# Variants of a minibinder against Mll9516

The target is the Mll9516 protein from Mesorhizobium.

Target sequence: MTMLFLAFSMGPDRYLIDVHQIEEVLPYIDVKVLPGAPTGVLGLVSYNGIPIPLIDVTLLALGRPSERLLSTRIVVTRYPAHDGEQRLLGLIAERVTDTLERDPAEFAPFGLEPGTPPYLGPVASDGSEIIQWVKVEALLSEEIRTALLRQAAMGDQ

Starting binder sequence: GFLEDFDREMAGVKRRIEELRRRAERSGPAEQERLREEGLRLVAELIRRFTARLAARERRAGEGQRLELRLLRIQLASGSGILNSYLDQALRFD

Modelled complex:
Amino acid sequence: MTMLFLAFSMGPDRYLIDVHQIEEVLPYIDVKVLPGAPTGVLGLVSYNGIPIPLIDVTLLALGRPSERLLSTRIVVTRYPAHDGEQRLLGLIAERVTDTLERDPAEFAPFGLEPGTPPYLGPVASDGSEIIQWVKVEALLSEEIRTALLRQAAMGDQ
Amino acid sequence: GFLEDFDREMAGVKRRIEELRRRAERSGPAEQERLREEGLRLVAELIRRFTARLAARERRAGEGQRLELRLLRIQLASGSGILNSYLDQALRFD
Repeated sequence: MTMLFLAFSMGPDRYLIDVHQIEEVLPYIDVKVLPGAPTGVLGLVSYNGIPIPLIDVTLLALGRPSERLLSTRIVVTRYPAHDGEQRLLGLIAERVTDTLERDPAEFAPFGLEPGTPPYLGPVASDGSEIIQWVKVEALLSEEIRTALLRQAAMGDQ
Repeated sequence: GFLEDFDREMAGVKRRIEELRRRAERSGPAEQERLREEGLRLVAELIRRFTARLAARERRAGEGQRLELRLLRIQLASGSGILNSYLDQALRFD
């Protein structure tokens, strides 16, 4: 009953993404700024010939850009769009260095206080460290998800 | 095989990056940026080549093995020096 997670860092803390939500992990590449991108979308990355939105999770959580380190990666994830389809979202994340197997029962609820970022999920211990599940679907605000869906519909025309 | 090829090429890339770091310590900011970009390209090229080999096998595999190969591809791209046992298991079939 264990699940596989990808581990990464935001500042000193470790975070986990369920690998079943991950399409691919790519080396860091330069970002092309998307003209007219919704606020909160850093830019575009081309994935199999399709431009997908890109979010820098370090910038989102800490207000600083991710560093261009050897361990910095683009994690291509899937999120549910409002039209019921799974769409792709690229995440720039630092220190993408390992995967972990954990039983979901080891995690405790988090985020009951007002103002908690919606993407922060349950927490667990990993030795002396706290590790925390990230809810990929909550990395985009409702406004951004709507704007990205409008943009996709216009591009199809 | 695949695992030995990857380990050999990764060791070569690590040596090249160490050389680039030593040169960068003796260089000005513009050269340091060029050397950093070269190091990033070396890692990116290695990852792309070897993940492409796993992706090709993934497309030919049955459903259960396809998931296993996808997970190994992700693990290779995220923790390349640590995943030898998983890659060996995934590449056992002929």

All structures and binding outcomes here are computed predictions, and none has been checked by experiment.

## 1. L71Y and A77E

In the starting binder, the first template, L71 rests against target V19, while A77 touches target V25 and makes a backbone hydrogen bond to target R73. The L71Y/A77E variant is predicted to be a weaker binder. It cannot be placed reliably on the target. Either larger side chain may crowd its valine neighbour.

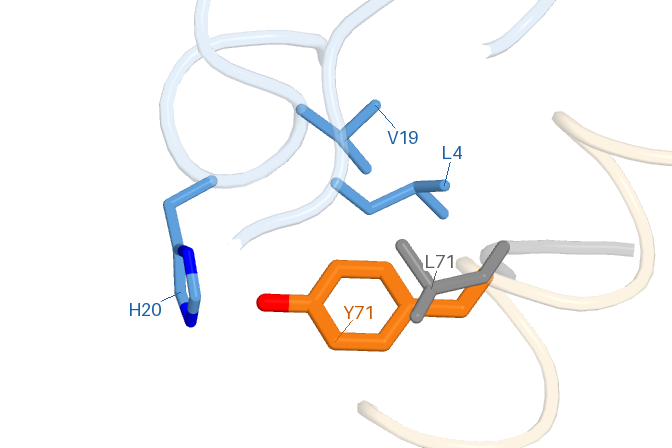
L71Y is shown with the old side chain in gray, the new one in orange, and target L4, V19 and H20 in blue. Throughout, dashed lines are the polar contacts of just the one model drawn; the text counts only contacts that most of the models share.

## 2. I74V and I82A

Binder I74 lies against target V19 and I22, and I82 only grazes target T97. Shortening both is estimated to boost binding, and this design becomes the template. V74 lightly touches target L6, V19, I22 and V25, while A82 has no stable partner. Binder S78 and G81 gain backbone hydrogen bonds to target R73 and T97, respectively, and binder N84 meets target S71. Less bulk may let the binder's third helix settle closer.

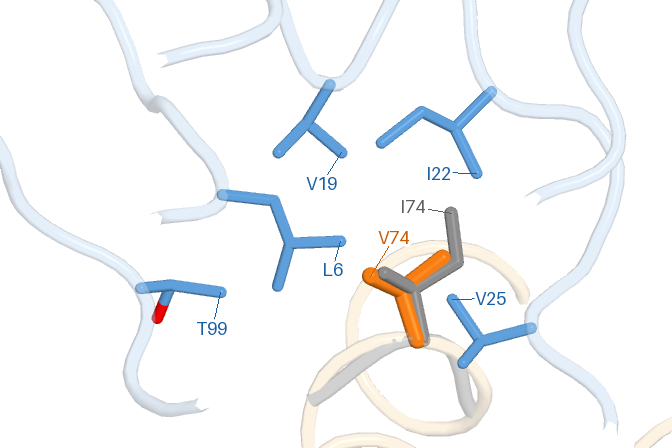
I74V is shown with target L6, V19, I22 and V25.

## 3. S78A

Binder S78, in the third helix, makes a backbone hydrogen bond to target R73. When S78A is applied, predicted binding strengthens, and the mutation is kept. A78 sits against target D98 and the pose shifts: binder Q75 and A82 gain contacts with target L4 and T97, and binder S80 hydrogen-bonds to target R73. The second helix loses contacts with target R68, L70 and P27. A small nonpolar side chain that favors helices plausibly seats the third helix better.

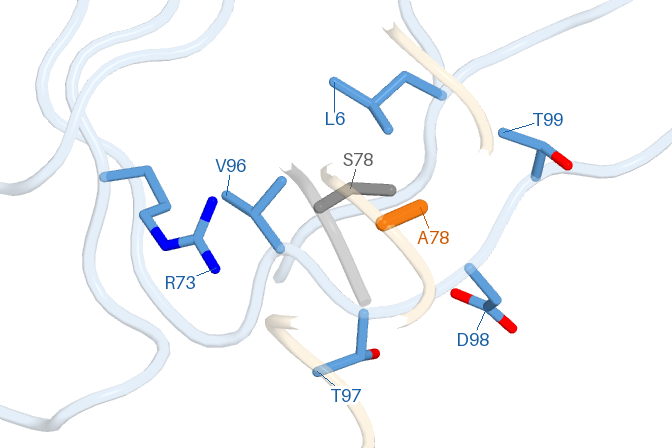
S78A is shown with target L6, R73 and V96 through T99.

## 4. Q75E

Binder Q75 contacts target L4 and T99. As a variant of the template, Q75E is a weaker predicted binder and is dropped. E75 keeps the T99 contact and adds a hydrogen bond there, but loses L4. A charge may be poorly tolerated beside that hydrophobic leucine.

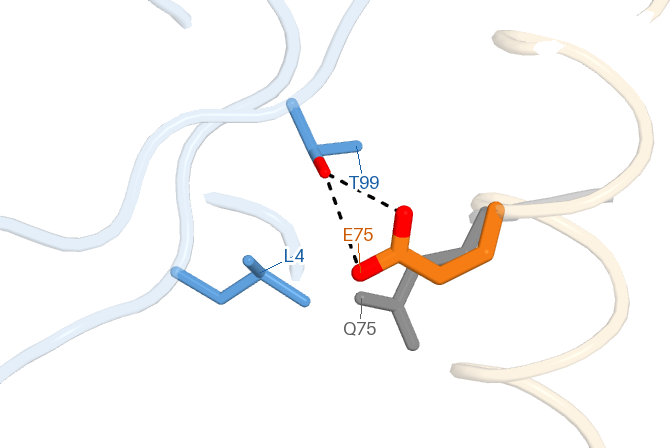
Q75E is shown with target L4 and T99.

## 5. V74I and G79R

Binder V74 now contacts target L6, V19 and I22, whereas G79 has no consistent partner. V74I with G79R is estimated to boost binding, and both enter the template. The restored I74 lies against target V19 and I22, R79 brushes target T97, and binder S80 loses its hydrogen bond. The contacts do not clearly explain the gain, though replacing a flexible glycine may steady the helix.

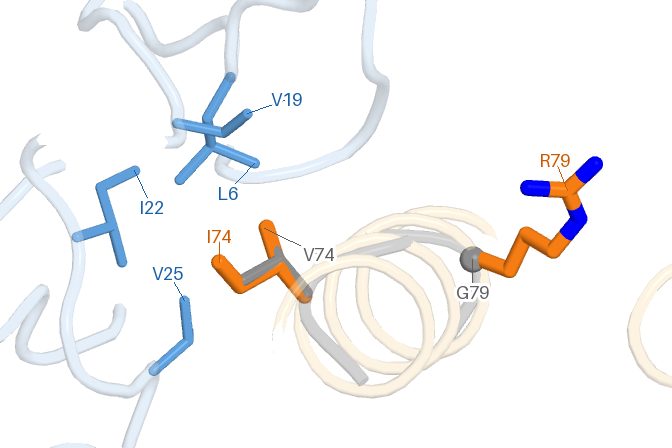
V74I and G79R are shown with target L6, V19, I22 and V25.

## 6. A78N and D88F

Binder A78 touches target D98, while D88 rests on target L70 and hydrogen-bonds to its backbone. When A78N and D88F are applied, binding is expected to weaken greatly, so the template stands. No reliable pose emerges. Asparagine may be too large or polar for its site, and phenylalanine lacks a hydrogen-bonding side chain, but their effects cannot be separated.

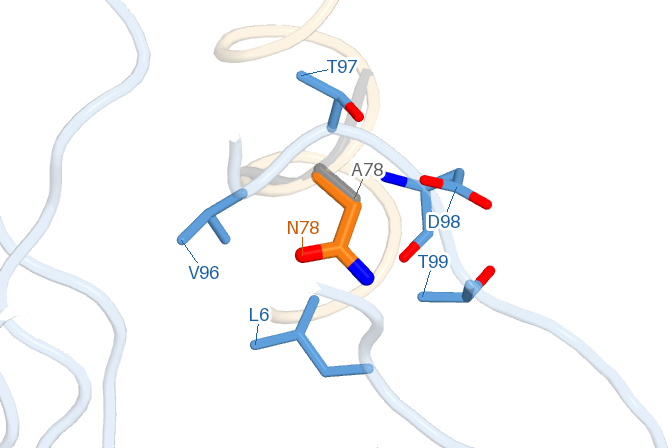
A78N is overlaid on the template's pose, with target L6 and V96 through T99.

## 7. G81A and S85E

Binder G81 skims target S71, R73, V96 and T97, and S85 hydrogen-bonds to target S71. The G81A/S85E variant is a stronger predicted binder and becomes the template. A81 fits against target S71 and R73. E85 keeps the hydrogen bond, lies against target S71 and R95, and forms a salt bridge with R95. Both a methyl group filling a small gap and a complementary charge could contribute.

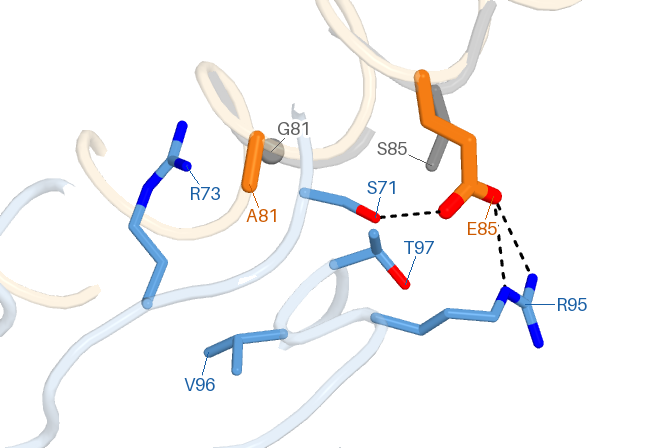
G81A and S85E are shown with target S71, R73 and R95.

## 8. Q75I and L87G

Binder Q75 touches target L4 and T99, and L87 makes marginal contact with target L70. Q75I with L87G is estimated to diminish binding, and neither is kept. I75 retains both partners, while G87 has none. Glycine may destabilize the helix, although a poorer fit of the branched isoleucine is also possible.

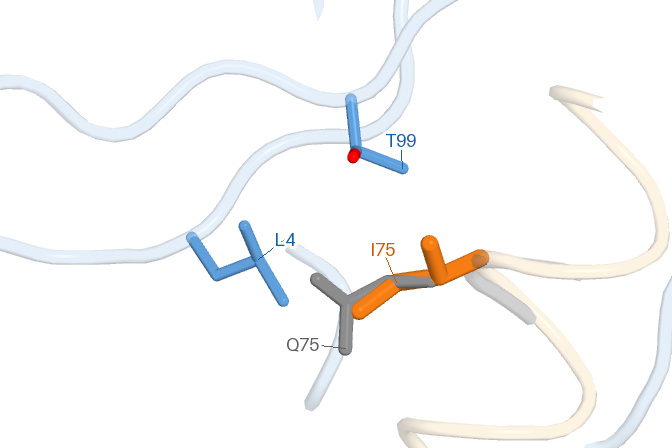
Q75I is shown with target L4 and T99.

## 9. R73K and D88I

Binder R73 lies against target E24, and binder D88 against target L70. When R73K and D88I are applied, modelled binding weakens, leaving the template unchanged. K73 hardly reaches E24, while I88 still contacts L70. The cost may come from the shorter basic side chain or from lost polarity at binder position 88.

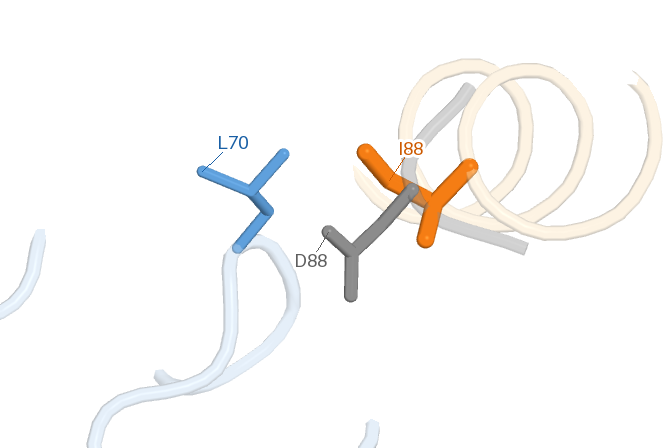
D88I is shown with target L70.

## 10. L67F and A77G

Binder L67 contacts target H20, and A77 contacts target V25. The L67F/A77G variant is predicted to bind more weakly than the template and is set aside. F67 stays on H20, but G77 loses V25 and only grazes target R73. The missing methyl group and added flexibility may outweigh a new salt bridge between binder R73 and target E24, though F67 could also contribute.

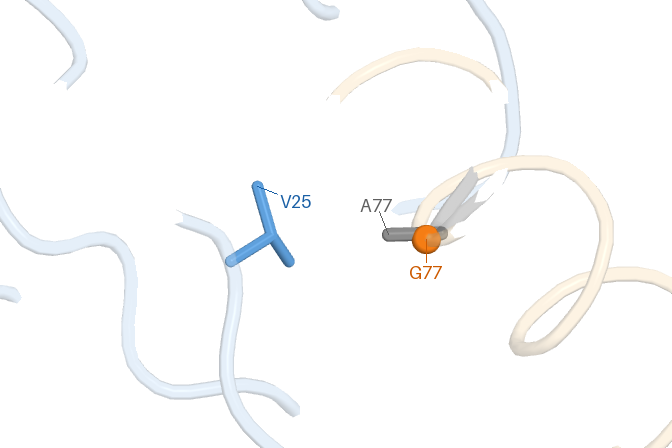
A77G is shown with target V25.

## 11. R70M and L71F

Binder R70 touches target E23 and lies near the like-charged target R78, while L71 rests on target V19. R70M with L71F is estimated to diminish binding sharply, and the template is retained. The variant has no dependable pose. As in design 1, an aromatic ring at binder position 71 may not fit, but removing the positive charge beside target E23 could also matter.

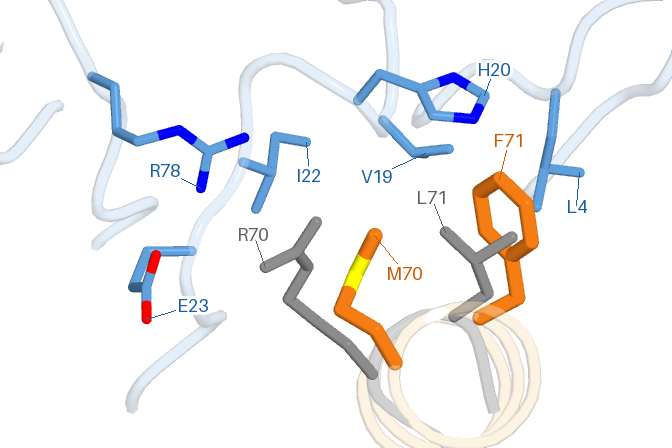
R70M and L71F are overlaid on the template's pose, with target V19, E23 and R78.

## 12. L67E and D88E

Binder L67 and D88 contact target H20 and L70, respectively. When both become glutamate, predicted binding persists about unchanged, and the template stays. E67 retains little contact with H20, whereas E88 touches L70 and hydrogen-bonds to its backbone. Binder R70 gains a hydrogen bond to the target V19 backbone and binder R73 a salt bridge to target E24, but binder E85 loses its packing against target S71. These gains and losses may cancel.

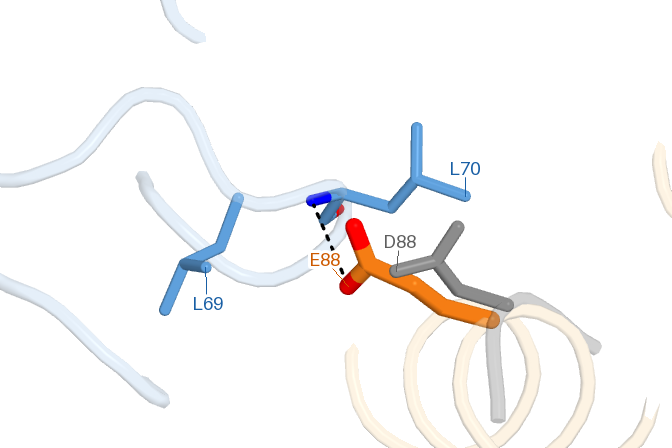
D88E is shown with target L69 and L70.

## 13. A78L and E85K

Binder A78 sits against target D98, and E85 engages target S71 and R95. The A78L/E85K variant is a far weaker predicted binder and is discarded. L78 reaches target L6, V96, T97 and D98, but binder L67 loses target H20, and binder L71 and I74 lose target V19. Leucine may prop the helix away from that patch, while K85 replaces a salt bridge with likely repulsion from target R95.

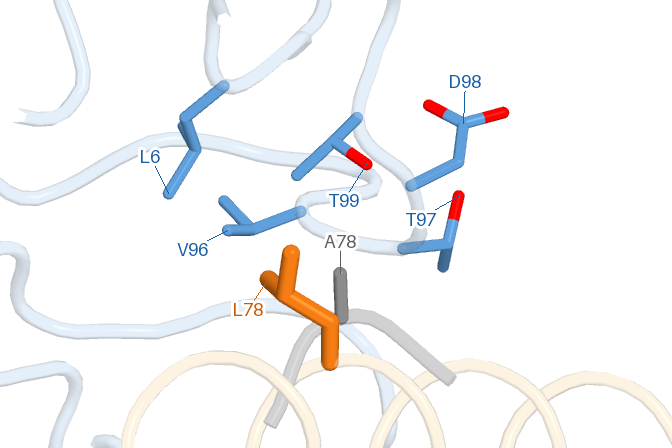
A78L is shown with target L6 and V96 through T99.

## 14. I74V and A81Q

Binder I74 contacts target V19 and I22, and A81 contacts target S71 and R73. I74V with A81Q is estimated to diminish binding severely, so neither is adopted. No trustworthy pose is obtained. Because V74 is tolerated in design 2, crowding by glutamine is the likelier cause, although the templates differ.

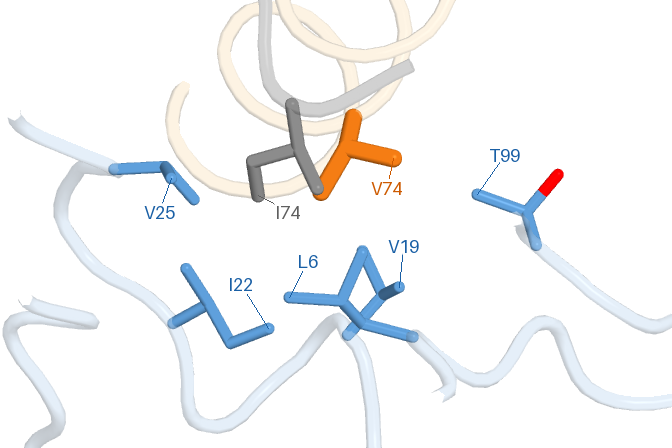
I74V is shown with target L6, V19, I22 and V25.

## 15. R73K and A82S

Binder R73 touches target E24, and A82 touches target T97. When R73K and A82S are applied, binding is expected to stay about the same, and the template is kept. K73 again makes only faint contact with E24, and S82 preserves the T97 contact. This apparent tolerance of lysine points to D88I as the likelier liability in design 9.

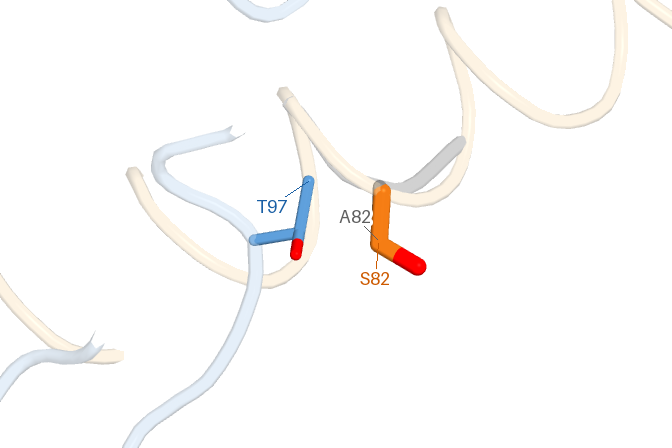
A82S is shown with target T97.

## The best design and what the target favors

Design 7 is the best overall and is predicted to bind far better than the start. It carries S78A, G79R, G81A, I82A and S85E, with position 74 returned to isoleucine.

Final binder sequence: GFLEDFDREMAGVKRRIEELRRRAERSGPAEQERLREEGLRLVAELIRRFTARLAARERRAGEGQRLELRLLRIQLAARSAALNEYLDQALRFD

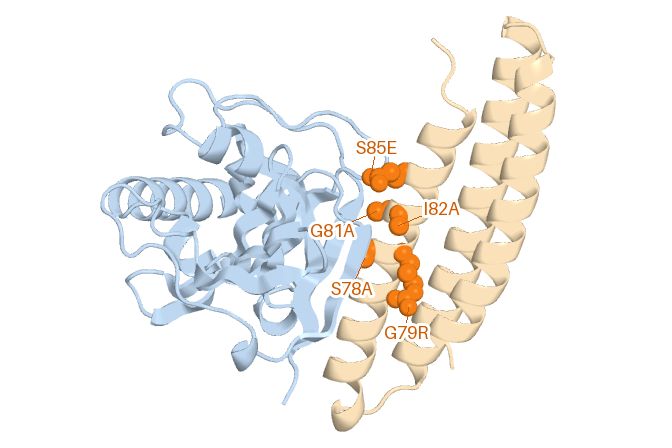
The final complex shows the target in pale blue and the binder in pale orange, with side chains that differ from the start as orange spheres.

The predictions favor an interface carried by the binder's third helix. Aliphatic L71 and I74 cover the target's V19 and I22 patch, and neutral Q75 spans target L4 and T99. Small side chains suit the middle, where binder A77, A78, A81 and A82 meet target V25, D98, S71/R73 and T97, respectively; serine also appears acceptable at 82. Charged residues flank this core, with binder R70 and R73 beside target E23 and E24, E85 paired with target R95, and an acidic residue at 88 beside target L70.

The predictions disfavor glutamate at binder position 75 and prefer alanine to serine at 78. Less certainly, since the evidence comes from paired mutations, they argue against aromatic rings at 71, larger side chains at 77, 78 or 81, glycine at 77 or 87, positive charge at 85 and hydrophobic residues at 88.